# Mutations in a nanobody directed at the lysosomal-trafficking regulator

The target is the BEACH-type PH domain of the mouse lysosomal-trafficking regulator.

Target sequence: AASESIRVNRRCISVAPSRETAGELLLGKCGMYFVEDNASDAVESSSLQGELEPASFSWTYEEIKEVHRRWWQLRDNAVEIFLTNGRTLLLAFDNNKVRDDVYQSIL

Starting nanobody, numbered sequentially along the chain: EVQLVESGGGLVQPGRSLTLSCAASGFTFSTLFSGWYRQAPGKQRELVAAIIGDTTLYADSVKGRFTISRDNAKNSIYLQMNSLRPEDTALYYCAAPGSGYYSYRYWGQGTQVTVSS

Modelled complex:
């Protein structure tokens, strides 16, 4: 089992084409982790089971190709992360100050 | 209905140890996020330790001194706290996943840890 220190943790929303998932972004020394608040909510709020897109995921800093500040729903509060494998992640935070702190922590 | 009951807190001298326990009902500690947070008076609540699957995560301030563990048979998580310092004084909460969109995690009422001479 792996163990590492958490440098930063912040609440955010993971924005995907099919759904928005509330959770917490955890920044470790080697990896980053998005932990969904409630996996059962995807099942409960969907007419079909929500098993196709897992809502909790992780990646290493080395897997990041680009990081950009973004607007989401007319708020300047998001970060878009492009991974080396072609995946992208859009994370929205409470406000631009929290977002900027996360952005700087990732760089 | 999710219920979380923390226990094991107390008043201890610096350098001593405590073990905190959190028993859950209405929720199963599993591969989902499970963790311990703490909040000192006048400060924001901070993550202390977490289990995500087989990975354990610790705040820098406690790594090497604190150990989180999970007992699936008892549906409980634990926080072993060694080499306690006055700055560890806080109300300690365990956390479980919440329900509904944008809901925060469920929290217990907390167990107080006070480290002082």
């Amino acid at each position: 089992a792996a163990s590492e220190s958490i440098r930063v943790n912040r609440r955010c929303i993971s924005v995907a084409p099919s759904r928005e998932t509330a959770g917490e972004l955890l920044l470790g020394k080697c990896g980053m982790y998005f932990v969904e608040d409630n996996a059962s909510d995807a099942v409960e709020s969907s007419s079909l089971q929500g098993e196709l897109e897992p809502a909790s995921f992780s990646w290493t800093y080395e897997e990041i190709k680009e990081v950009h500040r973004r607007w989401w729903q007319l708020r300047d509060n998001a970060v878009e992360i492009f991974l080396t494998n072609g995946r992208t992640l859009l994370l929205a935070f409470d406000n631009n100050k929290v977002r900027d702190d996360v952005y700087q922590s990732i760089l | 209905e999710v219920q979380l009951v923390e226990s094991g807190g107390g008043l201890v001298q610096p350098g001593r140890s405590l073990t905190l326990s959190c028993a859950a009902s209405g929720f199963t500690f599993s591969t989902l996020f499970s963790g311990w947070y703490r909040q000192a008076p006048g400060k924001q609540r901070e993550l202390v330790a977490a289990i995500i699957g087989d990975t354990t995560l610790y705040a820098d301030s406690v790594k090497g001194r604190f150990t989180i563990s999970r007992d699936n048979a008892k549906n409980s998580i634990y926080l072993q706290m060694n080499s306690l310092r006055p700055e560890d004084t806080a109300l300690y909460y365990c956390a479980a996943p919440g329900s509904g969109y944008y809901s925060y995690r469920y929290w217990g009422q907390g167990t107080q840890v006070t480290v002082s001479s």

Every structure and outcome here reflects a computed view of the interface, not a laboratory measurement.

## Thr56Gln/Tyr58Asn/Ser103Arg

The starting nanobody serves as the reference, the best design so far. In its CDR2, Thr56 makes backbone hydrogen bonds with target Ala2 and Glu4 and also bonds to Ser3, while Tyr58 pairs with the backbone of target Glu4 and Ile6. Ser103, in CDR3, grazes target Asp37. The prediction for Thr56Gln/Tyr58Asn/Ser103Arg is worse binding.

The variant cannot be placed reliably on the target, so its contacts are unknown. Disturbed strand pairing is plausible, but no single mutation can be blamed.

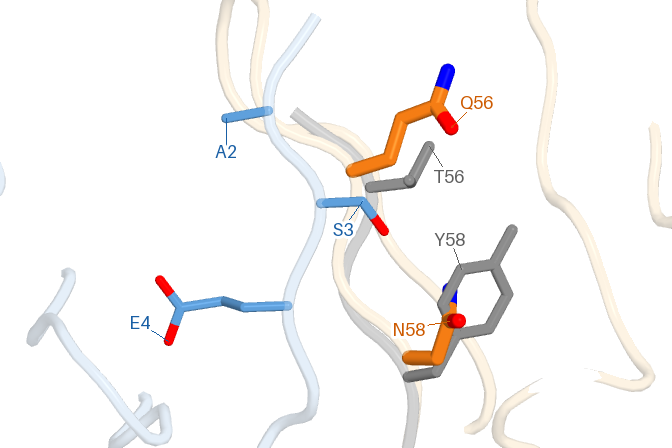
Thr56Gln and Tyr58Asn beside target Ala2, Ser3 and Glu4, with old side chains in gray, new ones in orange and target residues in blue. Here and below, any dashes link polar atoms that lie close in one sampled model; a bond that most other predictions lack is treated as absent in the text.

## Phe33Val

The binder is changed by Phe33Val, removing a CDR1 ring that rests against target Val35. What follows is a large impairment of predicted binding.

No dependable binding mode emerges. Valine is also hydrophobic, but is probably too short to fill the space that the ring occupies.

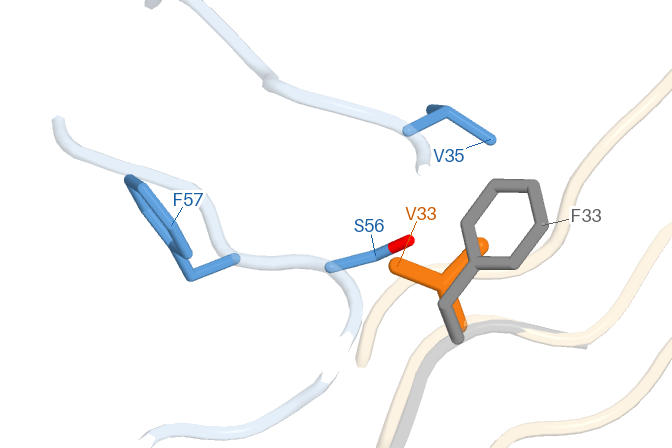
Phe33Val near target Val35, Ser56 and Phe57, with the old binder overlaid on the new pose.

## Tyr58Lys/Ser99Asn/Gly100Ala

Binder Tyr58 pairs with target Glu4 and Ile6, whereas Ser99 and Gly100 only brush target Asn38. With Tyr58Lys/Ser99Asn/Gly100Ala, the reference is expected to remain the better binder.

The modelled complex is too uncertain to assign contacts. Lysine can make the same backbone bonds as tyrosine, so any cost at position 58 would presumably come from the side chain. The CDR3 mutations may also contribute.

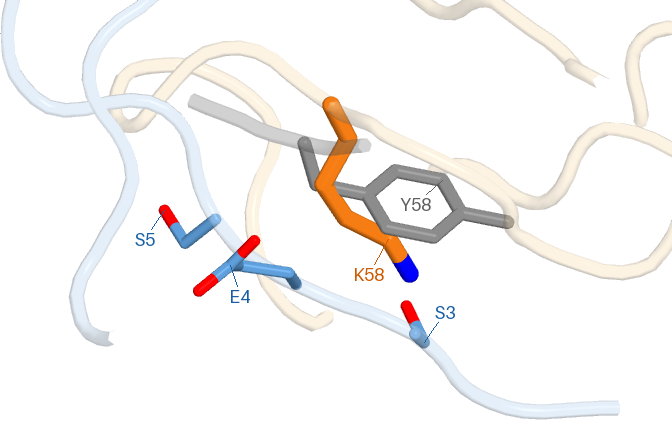
Tyr58Lys alongside target Ser3, Glu4 and Ser5.

## Thr55Val/Gly98Tyr/Arg105Asn

Binder Thr55 touches target Ala2, and Gly98 bonds backbone to backbone with target Asp37. Binder Arg105 forms salt bridges with target Glu24 and Asp37, close to the like charge of Arg11. For Thr55Val/Gly98Tyr/Arg105Asn, predicted affinity is similar to that of the reference, which is retained.

The binder shifts, and Val55 meets target Tyr33. Tyr98 lies along target Asn38, Ala39 and Ser40, hydrogen-bonding to Ser40 and the Asp41 backbone. Asn105 has no stable partner, and binder Tyr37 loses its bond to target Glu24. The new contacts may offset these losses.

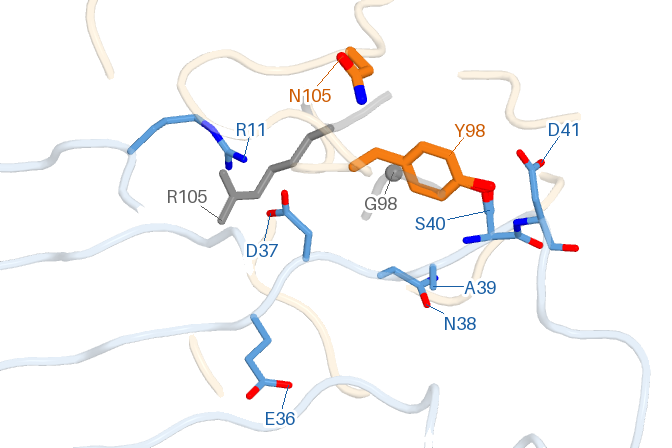
Gly98Tyr and Arg105Asn with target Arg11 and the stretch from Glu36 to Asp41.

## Gly98Ala/Tyr102Pro

Binder Gly98 pairs with the backbone of target Asp37, and Tyr102 hydrogen-bonds to target Glu20. In the Gly98Ala/Tyr102Pro variant, modelled recognition of the target is poorer.

Its placement is unresolved. Since the previous variant accommodates tyrosine at position 98, proline is the likelier cause: it removes a hydrogen-bonding side chain and constrains the loop. Neither mutation is tested alone, however.

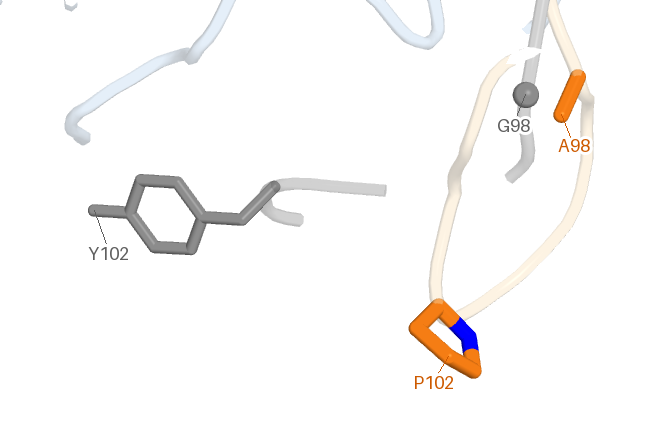
Gly98Ala and Tyr102Pro, with the old binder superimposed on the new pose.

## Leu57Trp/Gly98Tyr

Binder Leu57 nestles among target Glu4, Ile6 and Tyr33, while Gly98 bonds to target Asp37. The Leu57Trp/Gly98Tyr variant is expected to bind less avidly than the reference.

No trustworthy arrangement is found. Tyr98 is tolerated in another combination, which suggests that tryptophan is too bulky for the site that leucine fills.

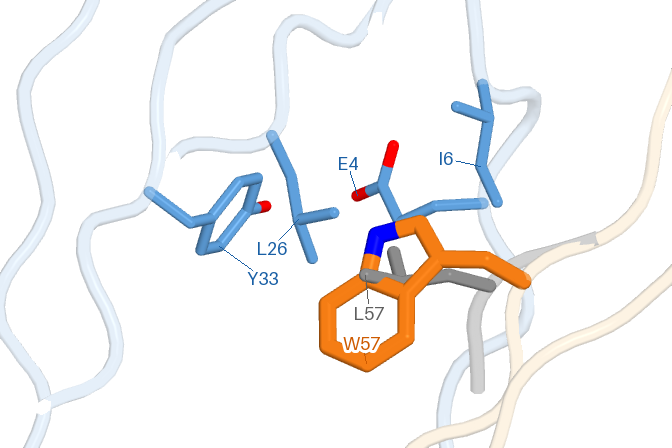
Leu57Trp among target Glu4, Ile6, Leu26 and Tyr33.

## Gly100Tyr

Binder Gly100 makes only glancing contact with target Asn38. For Gly100Tyr, the prediction is far worse binding.

There are no reliable contacts to explain the loss. Glycine may permit a loop conformation that tyrosine disfavors, or there may be no room for a ring.

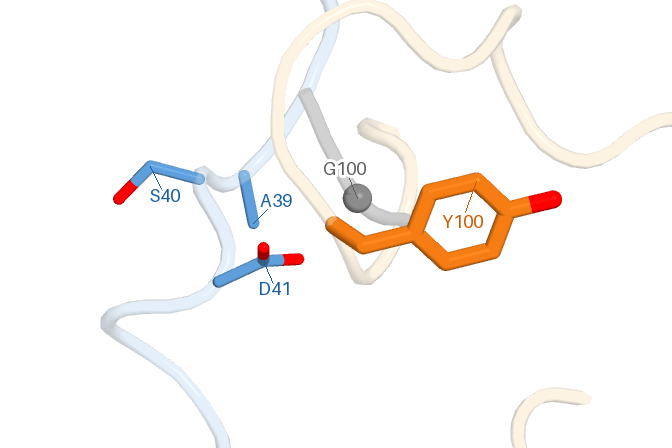
Gly100Tyr near target Ala39, Ser40 and Asp41.

## Ile52Met

Ile52Met changes a CDR2 residue that sits against target Tyr33 and Val35. There is no net effect on predicted binding, and the reference stands.

Methionine reaches target Ser56 instead. Binder Asp60 and Tyr101 gain hydrogen bonds to target Ile6 and Glu20, respectively, while losses include the links from Gly98 to target Asp37 and from Arg105 to target Glu24. These changes appear to cancel.

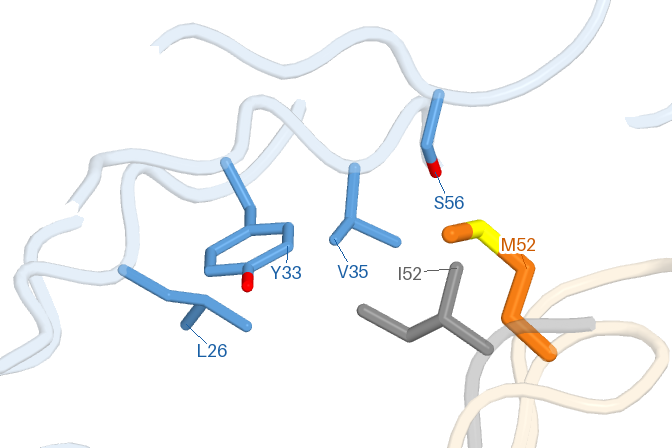
Ile52Met with target Leu26, Tyr33, Val35 and Ser56.

## Ser99Arg

Binder Ser99 lies at the fringe of the interface, just reaching target Asn38. With Ser99Arg in place, the reference is predicted to be outperformed, and this variant succeeds it.

Arg99 merely skims target Asp41. Elsewhere, binder Tyr37 gains packing against target Glu24, and Leu47 loses contact with target Ile6. These contacts hardly explain the gain, though a positive charge may suit the acidic target loop bearing Asp37 and Asp41.

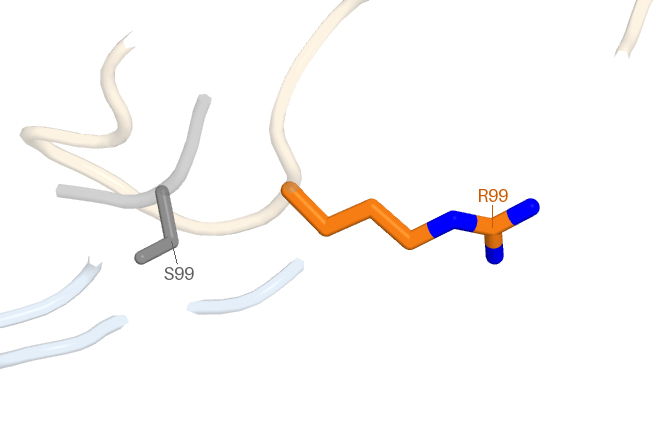
Ser99Arg, with the old binder overlaid on the new pose.

## Tyr101Ser/Arg105Gln

In the new reference, Tyr101 leans on target Arg19. Binder Arg105 bridges target Glu24 and Asp37 and bonds to the backbone at Val35 and Asp37. For Tyr101Ser/Arg105Gln, computed affinity is lower than that of the reference.

The binder moves, and the Ser101 backbone bonds to target Arg11. Gln105 finds no lasting contact, and binder Tyr37 disengages from target Glu24. As with asparagine earlier, a neutral amide at position 105 seems unable to hold the acidic patch, although Ser101 may share responsibility.

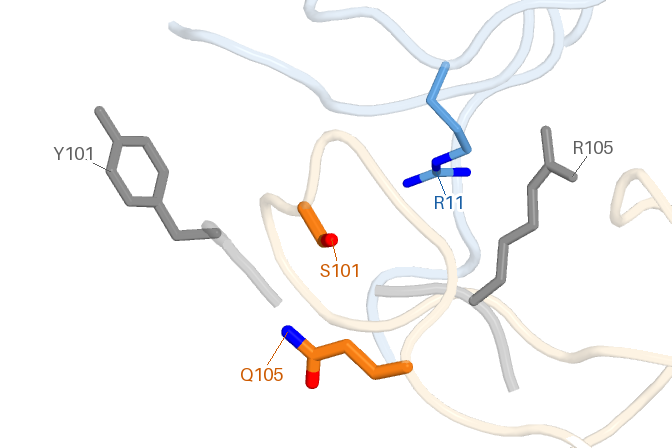
Tyr101Ser and Arg105Gln with target Arg11, the old binder being superimposed on the new pose.

## Phe33Tyr/Thr56Leu/Tyr104Arg

Binder Phe33 covers target Val35, Thr56 hydrogen-bonds with target Ala2, Ser3 and Glu4, and Tyr104 lightly contacts target Asp37. In the Phe33Tyr/Thr56Leu/Tyr104Arg variant, predicted recognition is better, and all three mutations join Ser99Arg in the reference.

Binder Tyr33 preserves the aromatic contact with target Val35. Leu56 keeps the backbone pairing and lies against target Ala1 and Ser3, although binder Thr55 leaves target Ala2. Arg104 stays marginal to target Asp37. Added packing or charge complementarity could be responsible, but their effects cannot be separated.

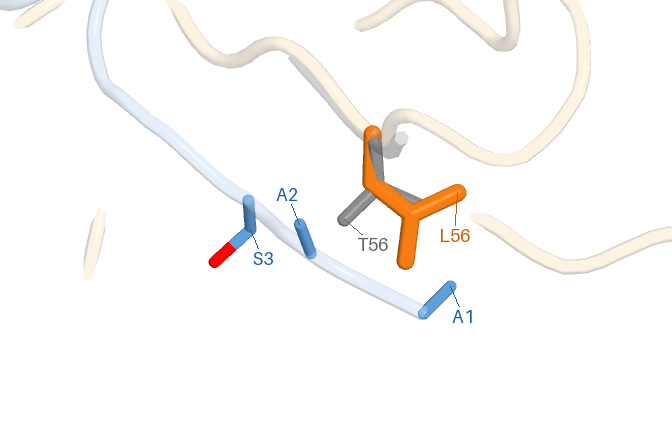
Thr56Leu beside target Ala1, Ala2 and Ser3.

## Thr31Asn/Tyr101Arg

Binder Thr31 has no persistent target contact, while Tyr101 rests on target Arg19 and bonds through its backbone to Asn38. The Thr31Asn/Tyr101Arg variant is expected to bind slightly more avidly, and becomes the reference.

Asn31 is likewise unengaged. Arg101 keeps the bond to target Asn38 and adds one to the Ser18 backbone. Repulsion from nearby target Arg19 may limit the benefit.

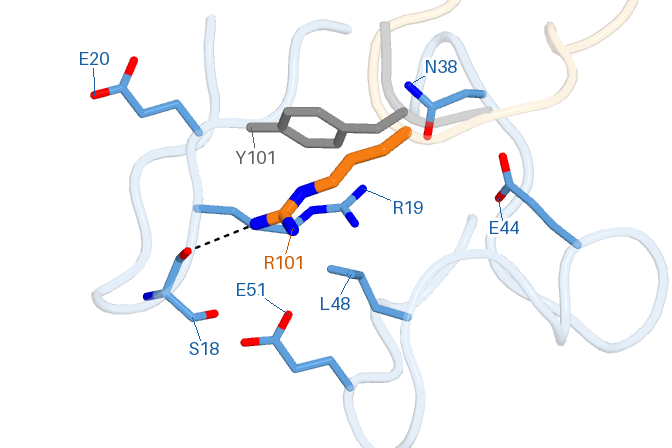
Tyr101Arg with target residues including Ser18, Arg19, Glu20 and Asn38.

## Tyr58Met/Arg101Ile/Ser103His

Binder Tyr58 now contacts target Ser3 besides pairing with Glu4 and Ile6. Arg101 bonds to target Ser18 and Asn38, and Ser103 grazes target Asp37 and Asn38. Tyr58Met/Arg101Ile/Ser103His is predicted to bind worse than the reference.

Met58 retains the pairing but not the contact with target Ser3. Ile101 exchanges the bond to target Ser18 for packing against Arg19 and Ser40, and the His103 backbone bonds to target Asn38. Binder Leu47 and Lys63 lose contact with target Ile6 and Glu4, respectively. Tyrosine at position 58 may help seat the strand, though it is never replaced alone.

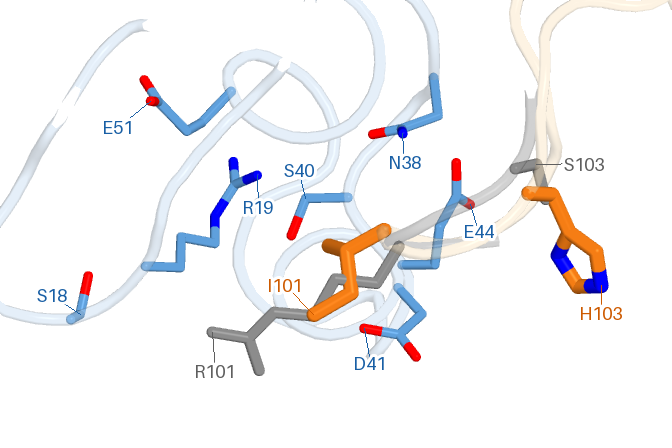
Arg101Ile and Ser103His with target residues including Ser18, Arg19, Asn38 and Ser40.

## Leu56Pro/Pro97Arg

Binder Leu56 pairs with target Ala2 and Glu4 and touches Ser3, while Pro97 lies against target Asn38 and Ala39. Changing them by Leu56Pro/Pro97Arg brings a severe impairment of predicted binding.

Pro56, lacking an amide hydrogen, loses the backbone bond to target Ala2 but keeps that to Glu4. Arg97 engages target Glu36 and Ala55 in place of Asn38 and Ala39. Both a frayed strand and a less rigid CDR3 could contribute.

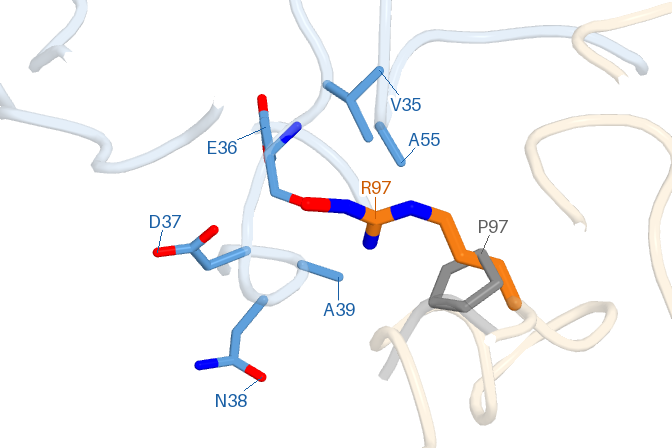
Pro97Arg with target Val35 to Ala39 and Ala55, the old binder being overlaid on the new pose.

## Ile52Phe/Arg105His

Binder Ile52 contacts target Tyr33 and Val35, and Arg105 forms salt bridges with target Glu24 and Asp37. If Ile52Phe/Arg105His is introduced, the reference remains the better predicted binder.

Phe52 keeps the old contacts and extends to target Ser56, Phe57 and Ser58. His105 hydrogen-bonds to target Asp37, but the salt bridges disappear. Histidine is shorter than arginine and mostly neutral, and the broader packing at position 52 apparently does not compensate.

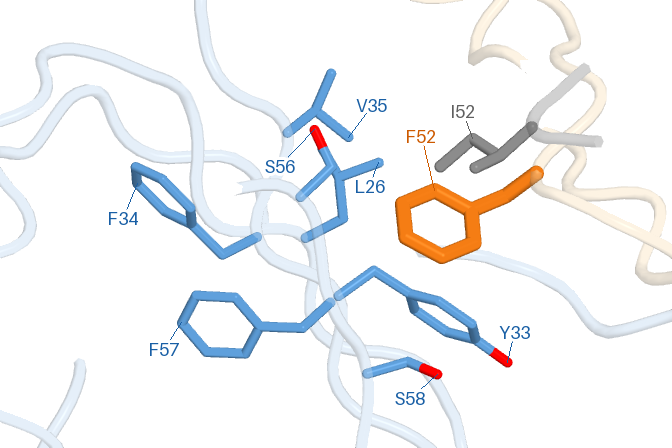
Ile52Phe with target residues including Tyr33, Val35 and Ser56 to Ser58.

## Thr31Asn/Phe33Tyr/Thr56Leu/Ser99Arg/Tyr101Arg/Tyr104Arg

The best design overall carries these six mutations. It is predicted to bind far better than the starting nanobody, with moderate confidence in the modelled interface.

Final sequence: EVQLVESGGGLVQPGRSLTLSCAASGFTFSNLYSGWYRQAPGKQRELVAAIIGDTLLYADSVKGRFTISRDNAKNSIYLQMNSLRPEDTALYYCAAPGRGRYSRRYWGQGTQVTVSS

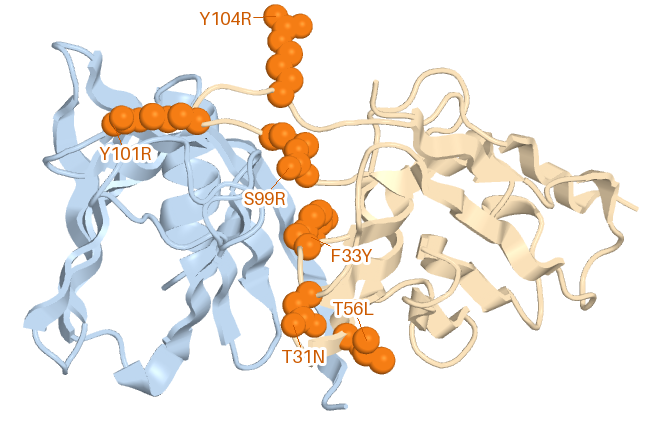
The whole final complex, with the target in pale blue, the binder in pale orange and side chains that differ from the start as orange spheres.

The predictions favor a binder whose residues 56 to 58 pair with the target backbone from Ala2 to Ile6, with leucine at 56 and 57 and tyrosine at 58. Beside this strand, the hydrophobic surface of target Ile6, Leu26, Tyr33 and Val35 is covered by binder Leu47, Ile52, Leu57 and an aromatic ring at 33. Methionine is tolerated at 52.

On the acidic side, the predictions favor binder Arg105 against target Glu24 and Asp37, supported by binder Tyr37. Replacing this arginine breaks even only in the variant that also carries Val55 and Tyr98. Binder Pro97 and Gly98 follow the target loop from Asp37 to Ala39. Arginine helps on its own at binder position 99 and accompanies gains at 101 and 104, but positive charge is no general remedy, since it accompanies losses at 97 and 103.

The predictions argue most clearly against shrinking binder residue 33 to valine or replacing Gly100 with a bulky ring. With less certainty, because these mutations come in combinations, they also disfavor proline at 56 or 102, tryptophan at 57, and the loss of Tyr58.